The target is an apolipoprotein D and lipocalin family protein.

Target sequence: MKWLIPVLFCCLLSSFKLPNATVEKVDLSQYAGTWYSLYSIPSSYDKGSRETTGKYTWNKSGYYDVVTSYKKPGSEEVHAISSKVYQVPGTNNAQMKAQFLWPFKIDYWVIELASDYSYVVVGHPEHKFLFIMSRKKSIDRKLYSDIVARCEARGYDVSKLTCQNHKE

Starting minibinder sequence: QSEEEEERLERFMQRIMKALMEYVEERAKNSENPEELIKFAAKFMANLQKYFQDAMKDGEDISFAMDQFEEQFESFMKQ

The predicted pose of the binder on its target:
Amino acid sequence: MKWLIPVLFCCLLSSFKLPNATVEKVDLSQYAGTWYSLYSIPSSYDKGSRETTGKYTWNKSGYYDVVTSYKKPGSEEVHAISSKVYQVPGTNNAQMKAQFLWPFKIDYWVIELASDYSYVVVGHPEHKFLFIMSRKKSIDRKLYSDIVARCEARGYDVSKLTCQNHKE
Amino acid sequence: QSEEEEERLERFMQRIMKALMEYVEERAKNSENPEELIKFAAKFMANLQKYFQDAMKDGEDISFAMDQFEEQFESFMKQ
Repeated sequence: MKWLIPVLFCCLLSSFKLPNATVEKVDLSQYAGTWYSLYSIPSSYDKGSRETTGKYTWNKSGYYDVVTSYKKPGSEEVHAISSKVYQVPGTNNAQMKAQFLWPFKIDYWVIELASDYSYVVVGHPEHKFLFIMSRKKSIDRKLYSDIVARCEARGYDVSKLTCQNHKE
Repeated sequence: QSEEEEERLERFMQRIMKALMEYVEERAKNSENPEELIKFAAKFMANLQKYFQDAMKDGEDISFAMDQFEEQFESFMKQ
């Protein structure tokens, strides 16, 4: 009786768990350029955004200049907002901080990155948001399903994921 | 841009100024260096005003910027 309870408890707790941790490193030159936001758990200020893209340009002062372009619900008008994305020292560039305006910075964790930089998953230490981004306007359905399963195992509430369809 | 968006920005700036003044007043009562709190608040508001002036000039999404800032500011005020 007593030994069965500990075994059952361990089995229920051990399934499908992964640490909420970053990749080992990010190559800044390969990470630069355009990312299409395909699926996300958004922050309150970008909820409902459509056709979102981010263009990452390396600034000689040691950070990315990022221009994020998007459309709002029910409109084809293109909006844009600028931010800076800084790398956290000692993290091999896998932890970054996004800043729209001084003095506030937002944690930006690269938690998955394809070896060819074809897709990236950006998360947060407190699971506040999740962005699945790609160099292309779509990703394979099997790949998406696998990414979602791993994100759930990392503690993200994947039921909140929303999809952004990009026009070809 | 619209008169409605400019009025919203005006109300936003007034609300932030009021909240920041209250924050500084409360902390200054027990601070060894209340002058530094006042300097911080002045710098904070000056940077905020310049940011929105530049964002309007550059055609950036003012509504997004206000919402993003308010989320961060509310977290800051709870410290």

All structures here are computed rather than measured, as is every judgment of whether a change strengthens, weakens or maintains binding.

## Trial 1: D61Y

Problem: The parent sequence, the best design so far, is initially the starting minibinder. Its loop residue D61 forms a salt bridge with target K72, hydrogen-bonds to Y70, lies against Y70 and H79, and makes a backbone hydrogen bond with A80. What does D61Y do?

Solution: It ranks far lower, with no reliable binding pose. Tyrosine cannot supply the negative charge that pairs with K72 and is probably too bulky here. The parent sequence stays.

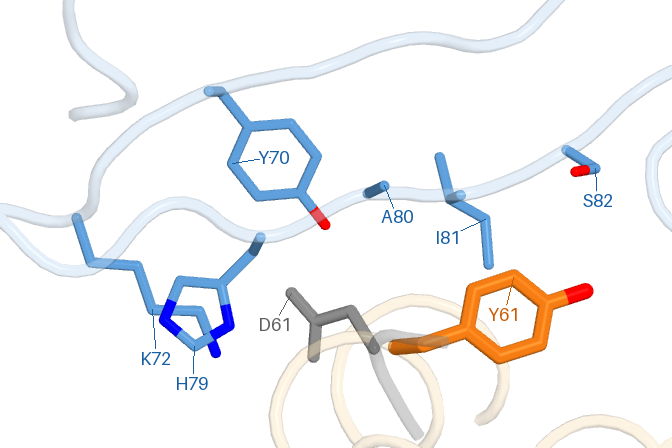
D61Y overlaid on the parent's pose near target Y70, K72 and H79, with the old side chain gray, the new one orange and target residues blue. Only one of the repeated predictions is pictured each time, with dashes for its possible hydrogen bonds; some don't hold up in repeat predictions, and the text doesn't count them.

## Trial 2: K43E, E60D, S63Q

Problem: Binder K43, in helix 2, rests on target W102. Loop residue E60 contacts target I81 and S82, hydrogen-bonding to the serine's side chain and backbone, while S63 in helix 3 grazes target K72. How do K43E, E60D and S63Q fare together?

Solution: They are expected to hurt badly, and the model cannot place the binder with confidence. Charge reversal at 43, shorter reach at 60 and added bulk at 63 are all possible causes. None is kept.

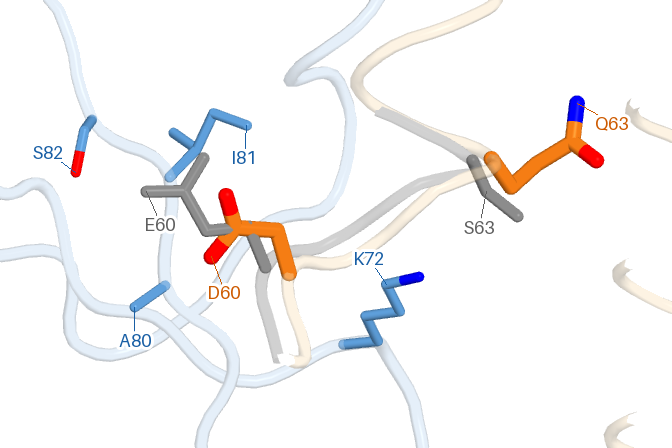
E60D and S63Q overlaid on the parent's pose near target K72, I81 and S82.

## Trial 3: N47Y, Y51M, E60T

Problem: On binder helix 2, N47 touches target W102 and Y51 touches target L101. Binder E60 holds target I81 and S82. What follows from combining N47Y, Y51M and E60T?

Solution: A large drop in affinity is expected, and no dependable pose emerges. Threonine may be too short to reach S82, but simultaneous substitutions cannot be judged separately. The parent sequence is retained.

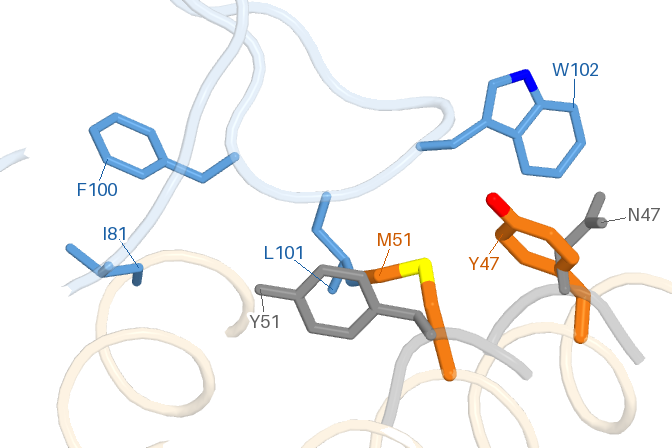
N47Y and Y51M with target L101 and W102.

## Trial 4: F64L

Problem: Binder F64, in helix 3, sits among target Y45, D46, I81 and F100. Can leucine do the same job?

Solution: F64L ranks far lower, leaves the pose uncertain and is dropped. Leucine is still hydrophobic, but it probably fills this partly aromatic patch less well than a broad, flat ring.

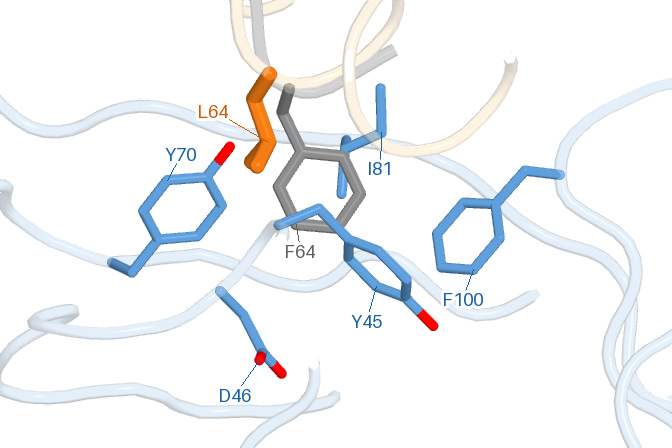
F64L overlaid on the parent's pose among target Y45, D46, I81 and F100.

## Trial 5: Y51L

Problem: The ring of binder Y51 lies against target L101. What happens when Y51L makes this a leucine pair?

Solution: The substitution is expected to reduce affinity sharply and is discarded. With no trustworthy pose to inspect, one can only infer that tyrosine's ring or hydroxyl offers something leucine lacks.

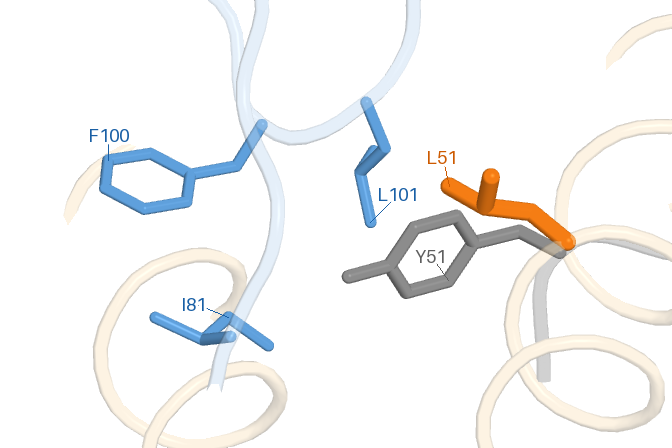
Y51L overlaid on the parent's pose near target F100 and L101.

## Trial 6: E71K

Problem: Binder E71, in helix 3, hydrogen-bonds to target S44 and leans on Y45. How does reversing its charge with E71K affect the design?

Solution: It is expected to hurt greatly, and the binder has no well-defined placement. Glutamate accepts hydrogen bonds whereas lysine donates them, so the link to S44 is a likely casualty. E71 stays.

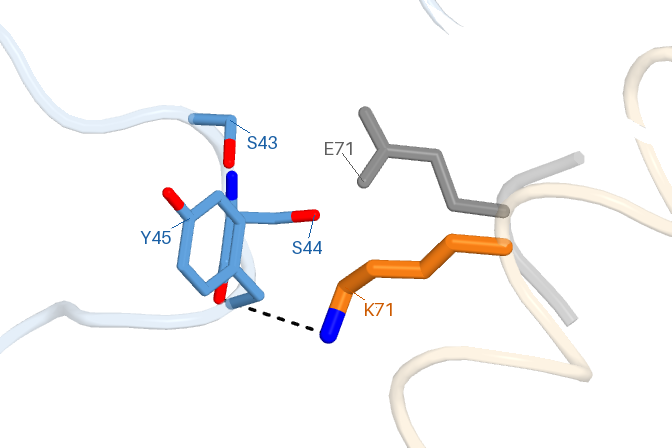
E71K beside target S43, S44 and Y45.

## Trial 7: L48K

Problem: Binder L48, in helix 2, makes a hydrophobic contact with target L101. Where does L48K rank?

Solution: It ranks far lower than the parent sequence, without a credible pose, and is set aside. Burying a charged amine beside the target's hydrophobic loop would plausibly be costly.

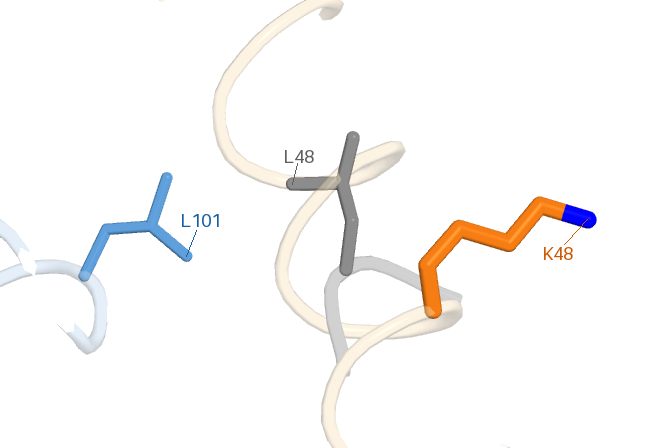
L48K beside target L101.

## Trial 8: E60D

Problem: Binder E60 lies along target I81 and hydrogen-bonds to S82. What does E60D do alone, keeping the charge while removing a methylene?

Solution: Affinity is expected to fall steeply, and no convincing pose is found. Aspartate probably cannot reach S82 in the same way. This substitution alone could account for trial 2, and it is not kept.

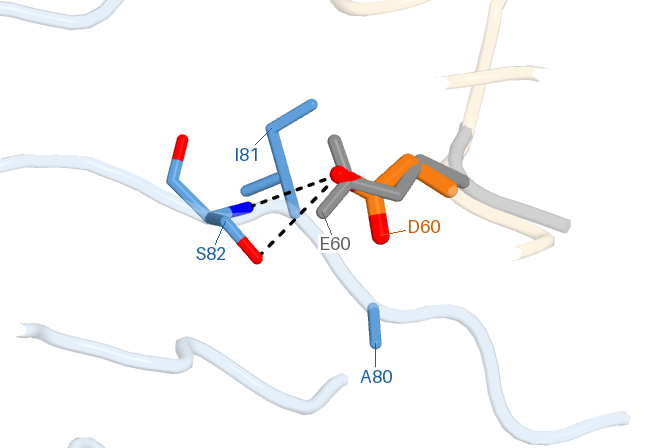
E60D near target A80, I81 and S82.

## Trial 9: D67I

Problem: Binder D67, in helix 3, rests against target Y45. How does D67I, a hydrophobic partner for that ring, compare?

Solution: The variant ranks far lower and yields no reliable complex, so D67 remains. The known contact does not explain the loss, though the position may need a small or polar residue.

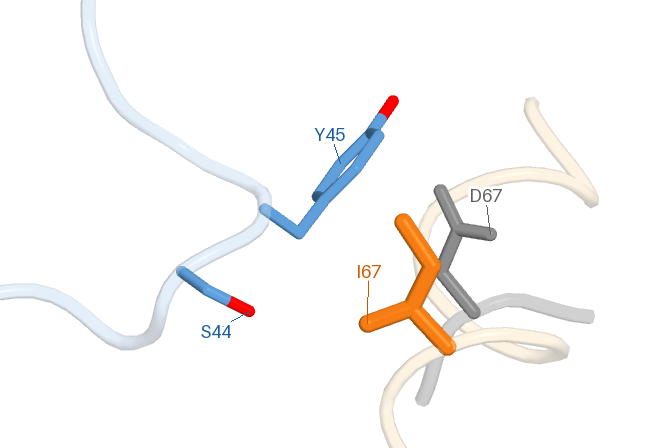
D67I next to target S44 and Y45.

## Trial 10: D61W, A65M, D67F

Problem: Binder D61 engages target Y70, K72, H79 and A80. In helix 3, binder A65 just brushes target I81, and D67 meets target Y45. What is the effect of D61W, A65M and D67F together?

Solution: The set is expected to hurt severely, leaving the pose unresolved, and is rejected. It removes both aspartates whose replacement already ranked poorly and adds bulk, but no single cause is isolated.

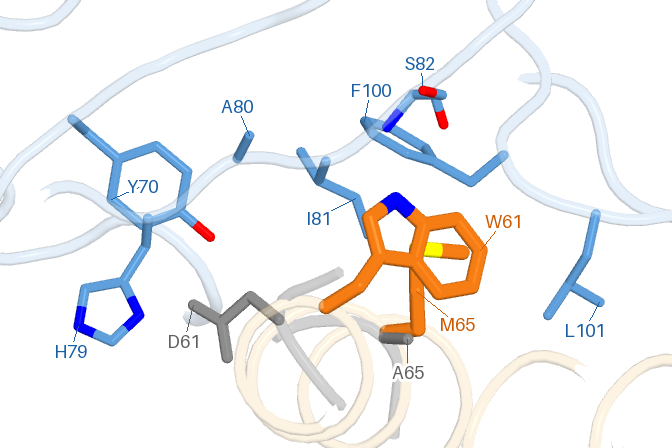
D61W and A65M overlaid on the parent's pose near target Y70, H79 and I81.

## Trial 11: Y51M

Problem: Methionine is long, flexible and hydrophobic. How does Y51M alone perform where the binder's tyrosine covers target L101?

Solution: It too ranks far lower, with no secure pose, so Y51 stays. Together with Y51L, this suggests that hydrophobicity is not enough here. Y51M would also suffice to explain trial 3, which therefore says little about its other substitutions.

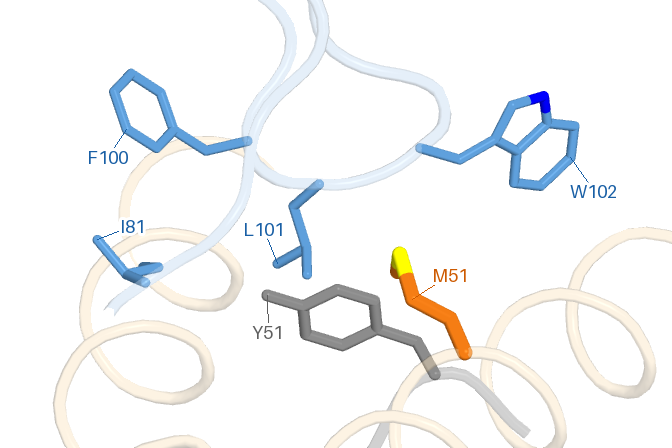
Y51M near target F100, L101 and W102.

## Trial 12: Q68I

Problem: Binder Q68, in helix 3, lies against target Y45 and F100. What does Q68I change?

Solution: It is expected to enhance affinity, and the variant becomes the parent sequence. I68 touches the same rings, and a nonpolar side chain probably suits them better than an amide. The gain comes even though binder L48 loses target L101 and binder F64 loses target F100.

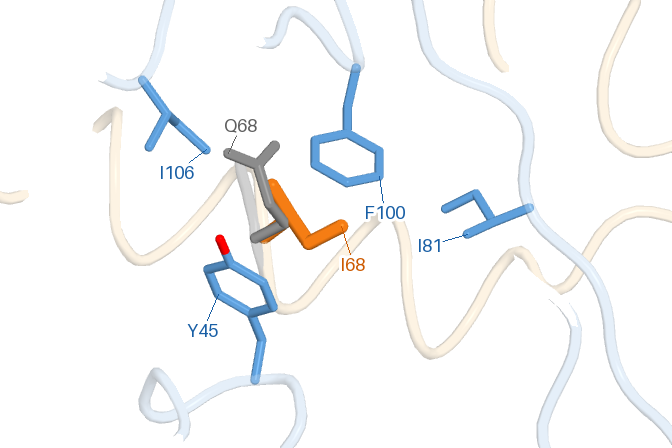
Q68I with target Y45, F100 and I106.

## Trial 13: A65L

Problem: Binder A65 makes only glancing contact with target I81 and L101. How does the larger side chain of A65L fare?

Solution: It ranks lower and is not kept. L65 settles against target I81, binder F64 regains target F100, and binder Y51 hydrogen-bonds to the F100 backbone. However, binder F40 and K43 lose target W102, and binder F44 loses target F104. The extra bulk may shift helix 2 away from these aromatics.

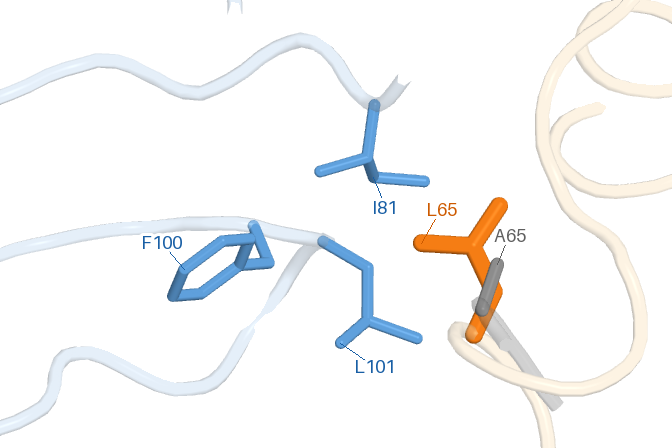
A65L near target I81, F100 and L101.

## Trial 14: D61W

Problem: Binder D61 still pairs with target K72 and contacts Y70, H79 and A80. What does D61W do alone in the current parent sequence?

Solution: It is expected to reduce affinity greatly, and the pose becomes uncertain. Like tyrosine, tryptophan is large and uncharged, which supports the idea that this site favors a compact acid. D61 is retained.

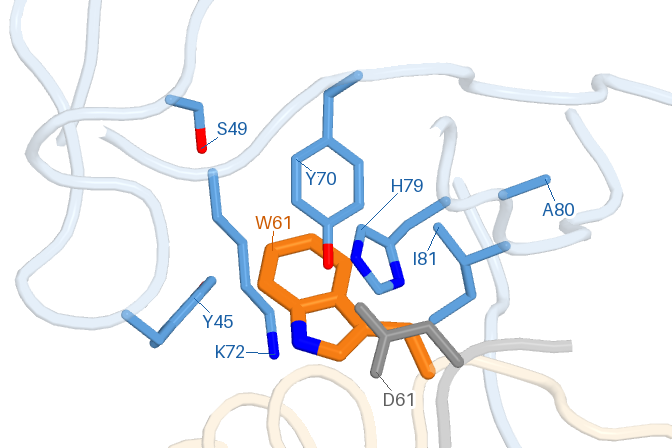
D61W near target Y70, K72, H79 and A80.

## Trial 15: I68Y

Problem: Binder I68 contacts target Y45 and F100. What happens when I68Y puts an aromatic ring there?

Solution: The substitution is expected to help and enters the parent sequence. Y68 keeps those partners, extends to target L101, F104 and I106, and hydrogen-bonds to the F104 backbone. Binder F64 recovers target F100 but loses Y70, while binder F40 and Q72 lose target W102 and I106, respectively. Tyrosine probably fills the hydrophobic hollow more completely while satisfying a backbone polar group.

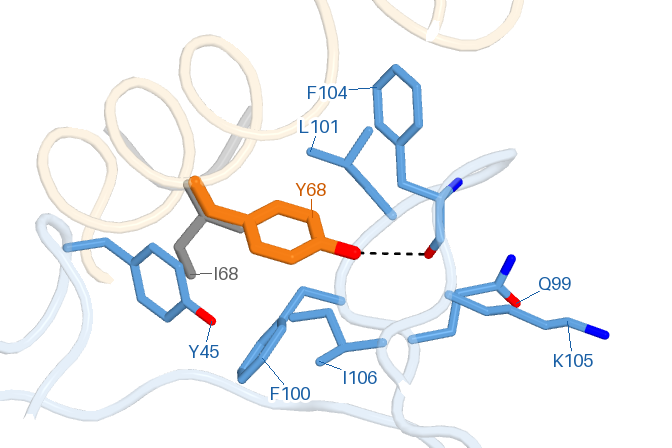
I68Y among target Y45, F100, L101, F104 and I106.

## Trial 16: E60G, F69L, F73K

Problem: Binder E60 holds target I81 and S82. In helix 3, binder F69 touches target L101 and F104, and F73 also meets F104. How do E60G, F69L and F73K rank together?

Solution: They rank lower, so the parent sequence stands. L69 keeps both partners, but G60 and K73 make no lasting target contact. Binder D61 also loses its packing on target Y70 and H79 and its backbone bond to A80, although binder F40 gains target W102 and P103. A looser binder loop and less cover for F104 could each contribute.

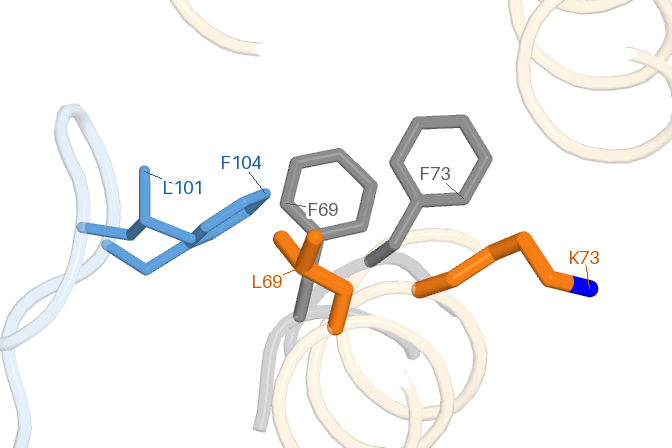
F69L and F73K beside target L101 and F104.

## Trial 17: N47Y, L48H, Q72H

Problem: Binder N47 touches target W102, binder L48 now only skims target L101, and binder Q72 in helix 3 rests on target F104. What comes of N47Y, L48H and Q72H together?

Solution: The combination is expected to enhance affinity and becomes the parent sequence. Y47 and H48 both lie against target W102 and hydrogen-bond to its backbone, while H72 stays on F104. Binder F40 regains target W102, binder F76 reaches target P103, and binder Y68 adds a hydrogen bond to the target F100 backbone, though binder F69 loses target L101. Polar rings plausibly suit a loop offering both aromatic faces and backbone groups, but the credit cannot be divided.

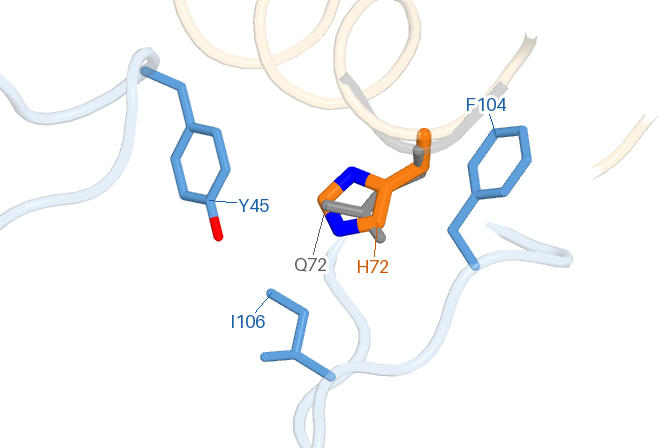
Q72H with target Y45, F104 and I106.

## Trial 18: Y47S, F64L, Y68I

Problem: Binder Y47 contacts and hydrogen-bonds to target W102, and F64 sits among target Y45, D46, I81 and F100. Binder Y68 spans target Y45, F100, L101, F104 and I106, with hydrogen bonds to the loop backbone. What do Y47S, F64L and Y68I do?

Solution: Together they are expected to hurt, and they are not adopted. S47 touches W102 without the hydrogen bond, L64 trades D46 and F100 for Y70, and I68 keeps only Y45 and F100. Binder F44 and F69 regain target F104 and L101, respectively, while binder D67 loses target Y45. Smaller side chains probably leave the site underfilled, consistent with trials 4 and 15, though a pose survives with L64 this time.

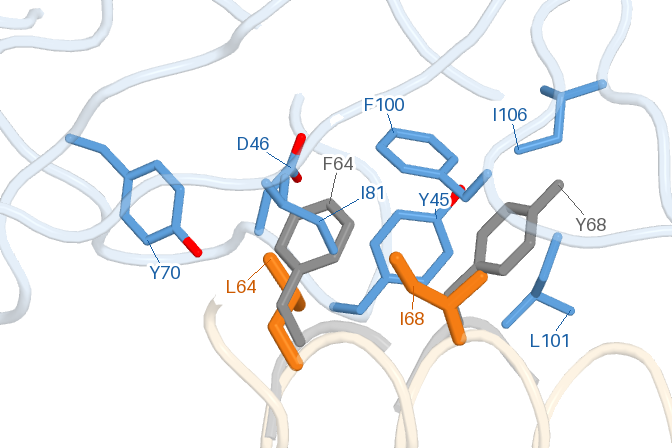
F64L and Y68I near target Y45, I81, F100 and I106.

## What the target favors

The best design comes from trial 17 and differs from the start by N47Y, L48H, Q68Y and Q72H. It ranks far higher than the starting minibinder, and its interface is predicted with confidence.

Final sequence: QSEEEEERLERFMQRIMKALMEYVEERAKNSENPEELIKFAAKFMAYHQKYFQDAMKDGEDISFAMDYFEEHFESFMKQ

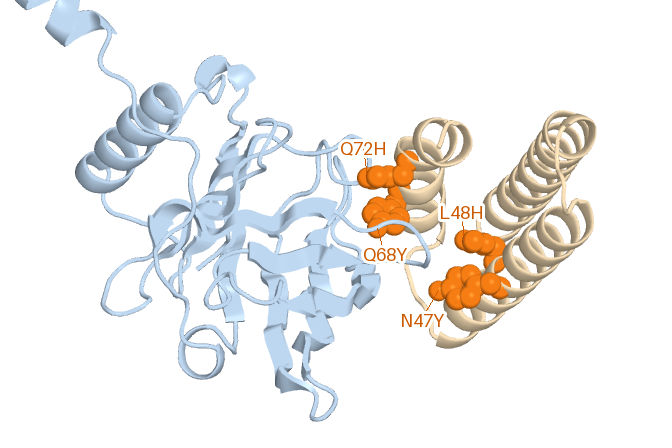
The final complex, with the target pale blue, the binder pale orange and side chains that differ from the start as orange spheres.

The predictions favor surrounding the target's hydrophobic loop, F100 to F104, with rings. Binder F40, F44, Y47 and H48 gather around target W102, binder Y51 covers target L101, and binder F69, H72, F73 and F76 meet target F104. Rings that also hydrogen-bond to the loop's backbone look especially suitable. The clearest case is binder position 68, where tyrosine outranks isoleucine, which outranks glutamine. Y47, H48 and H72 are supported only as a group. Nearby, phenylalanine is preferred at binder position 64, against target Y45 and F100.

Around this core, the predictions favor keeping the binder's acids: E60 for its reach to target S82, a compact D61 for target Y70 and K72, D67 beside target Y45, and E71 for target S44.

They disfavor bulky aromatics at binder position 61, a shorter side chain at 60, lysine at 48 or 71, leucine or methionine at 51, leucine at 64 or 65, and isoleucine at 67. Added hydrophobicity is expected to help at position 68, between target rings, but to hurt where it displaces one of these acids.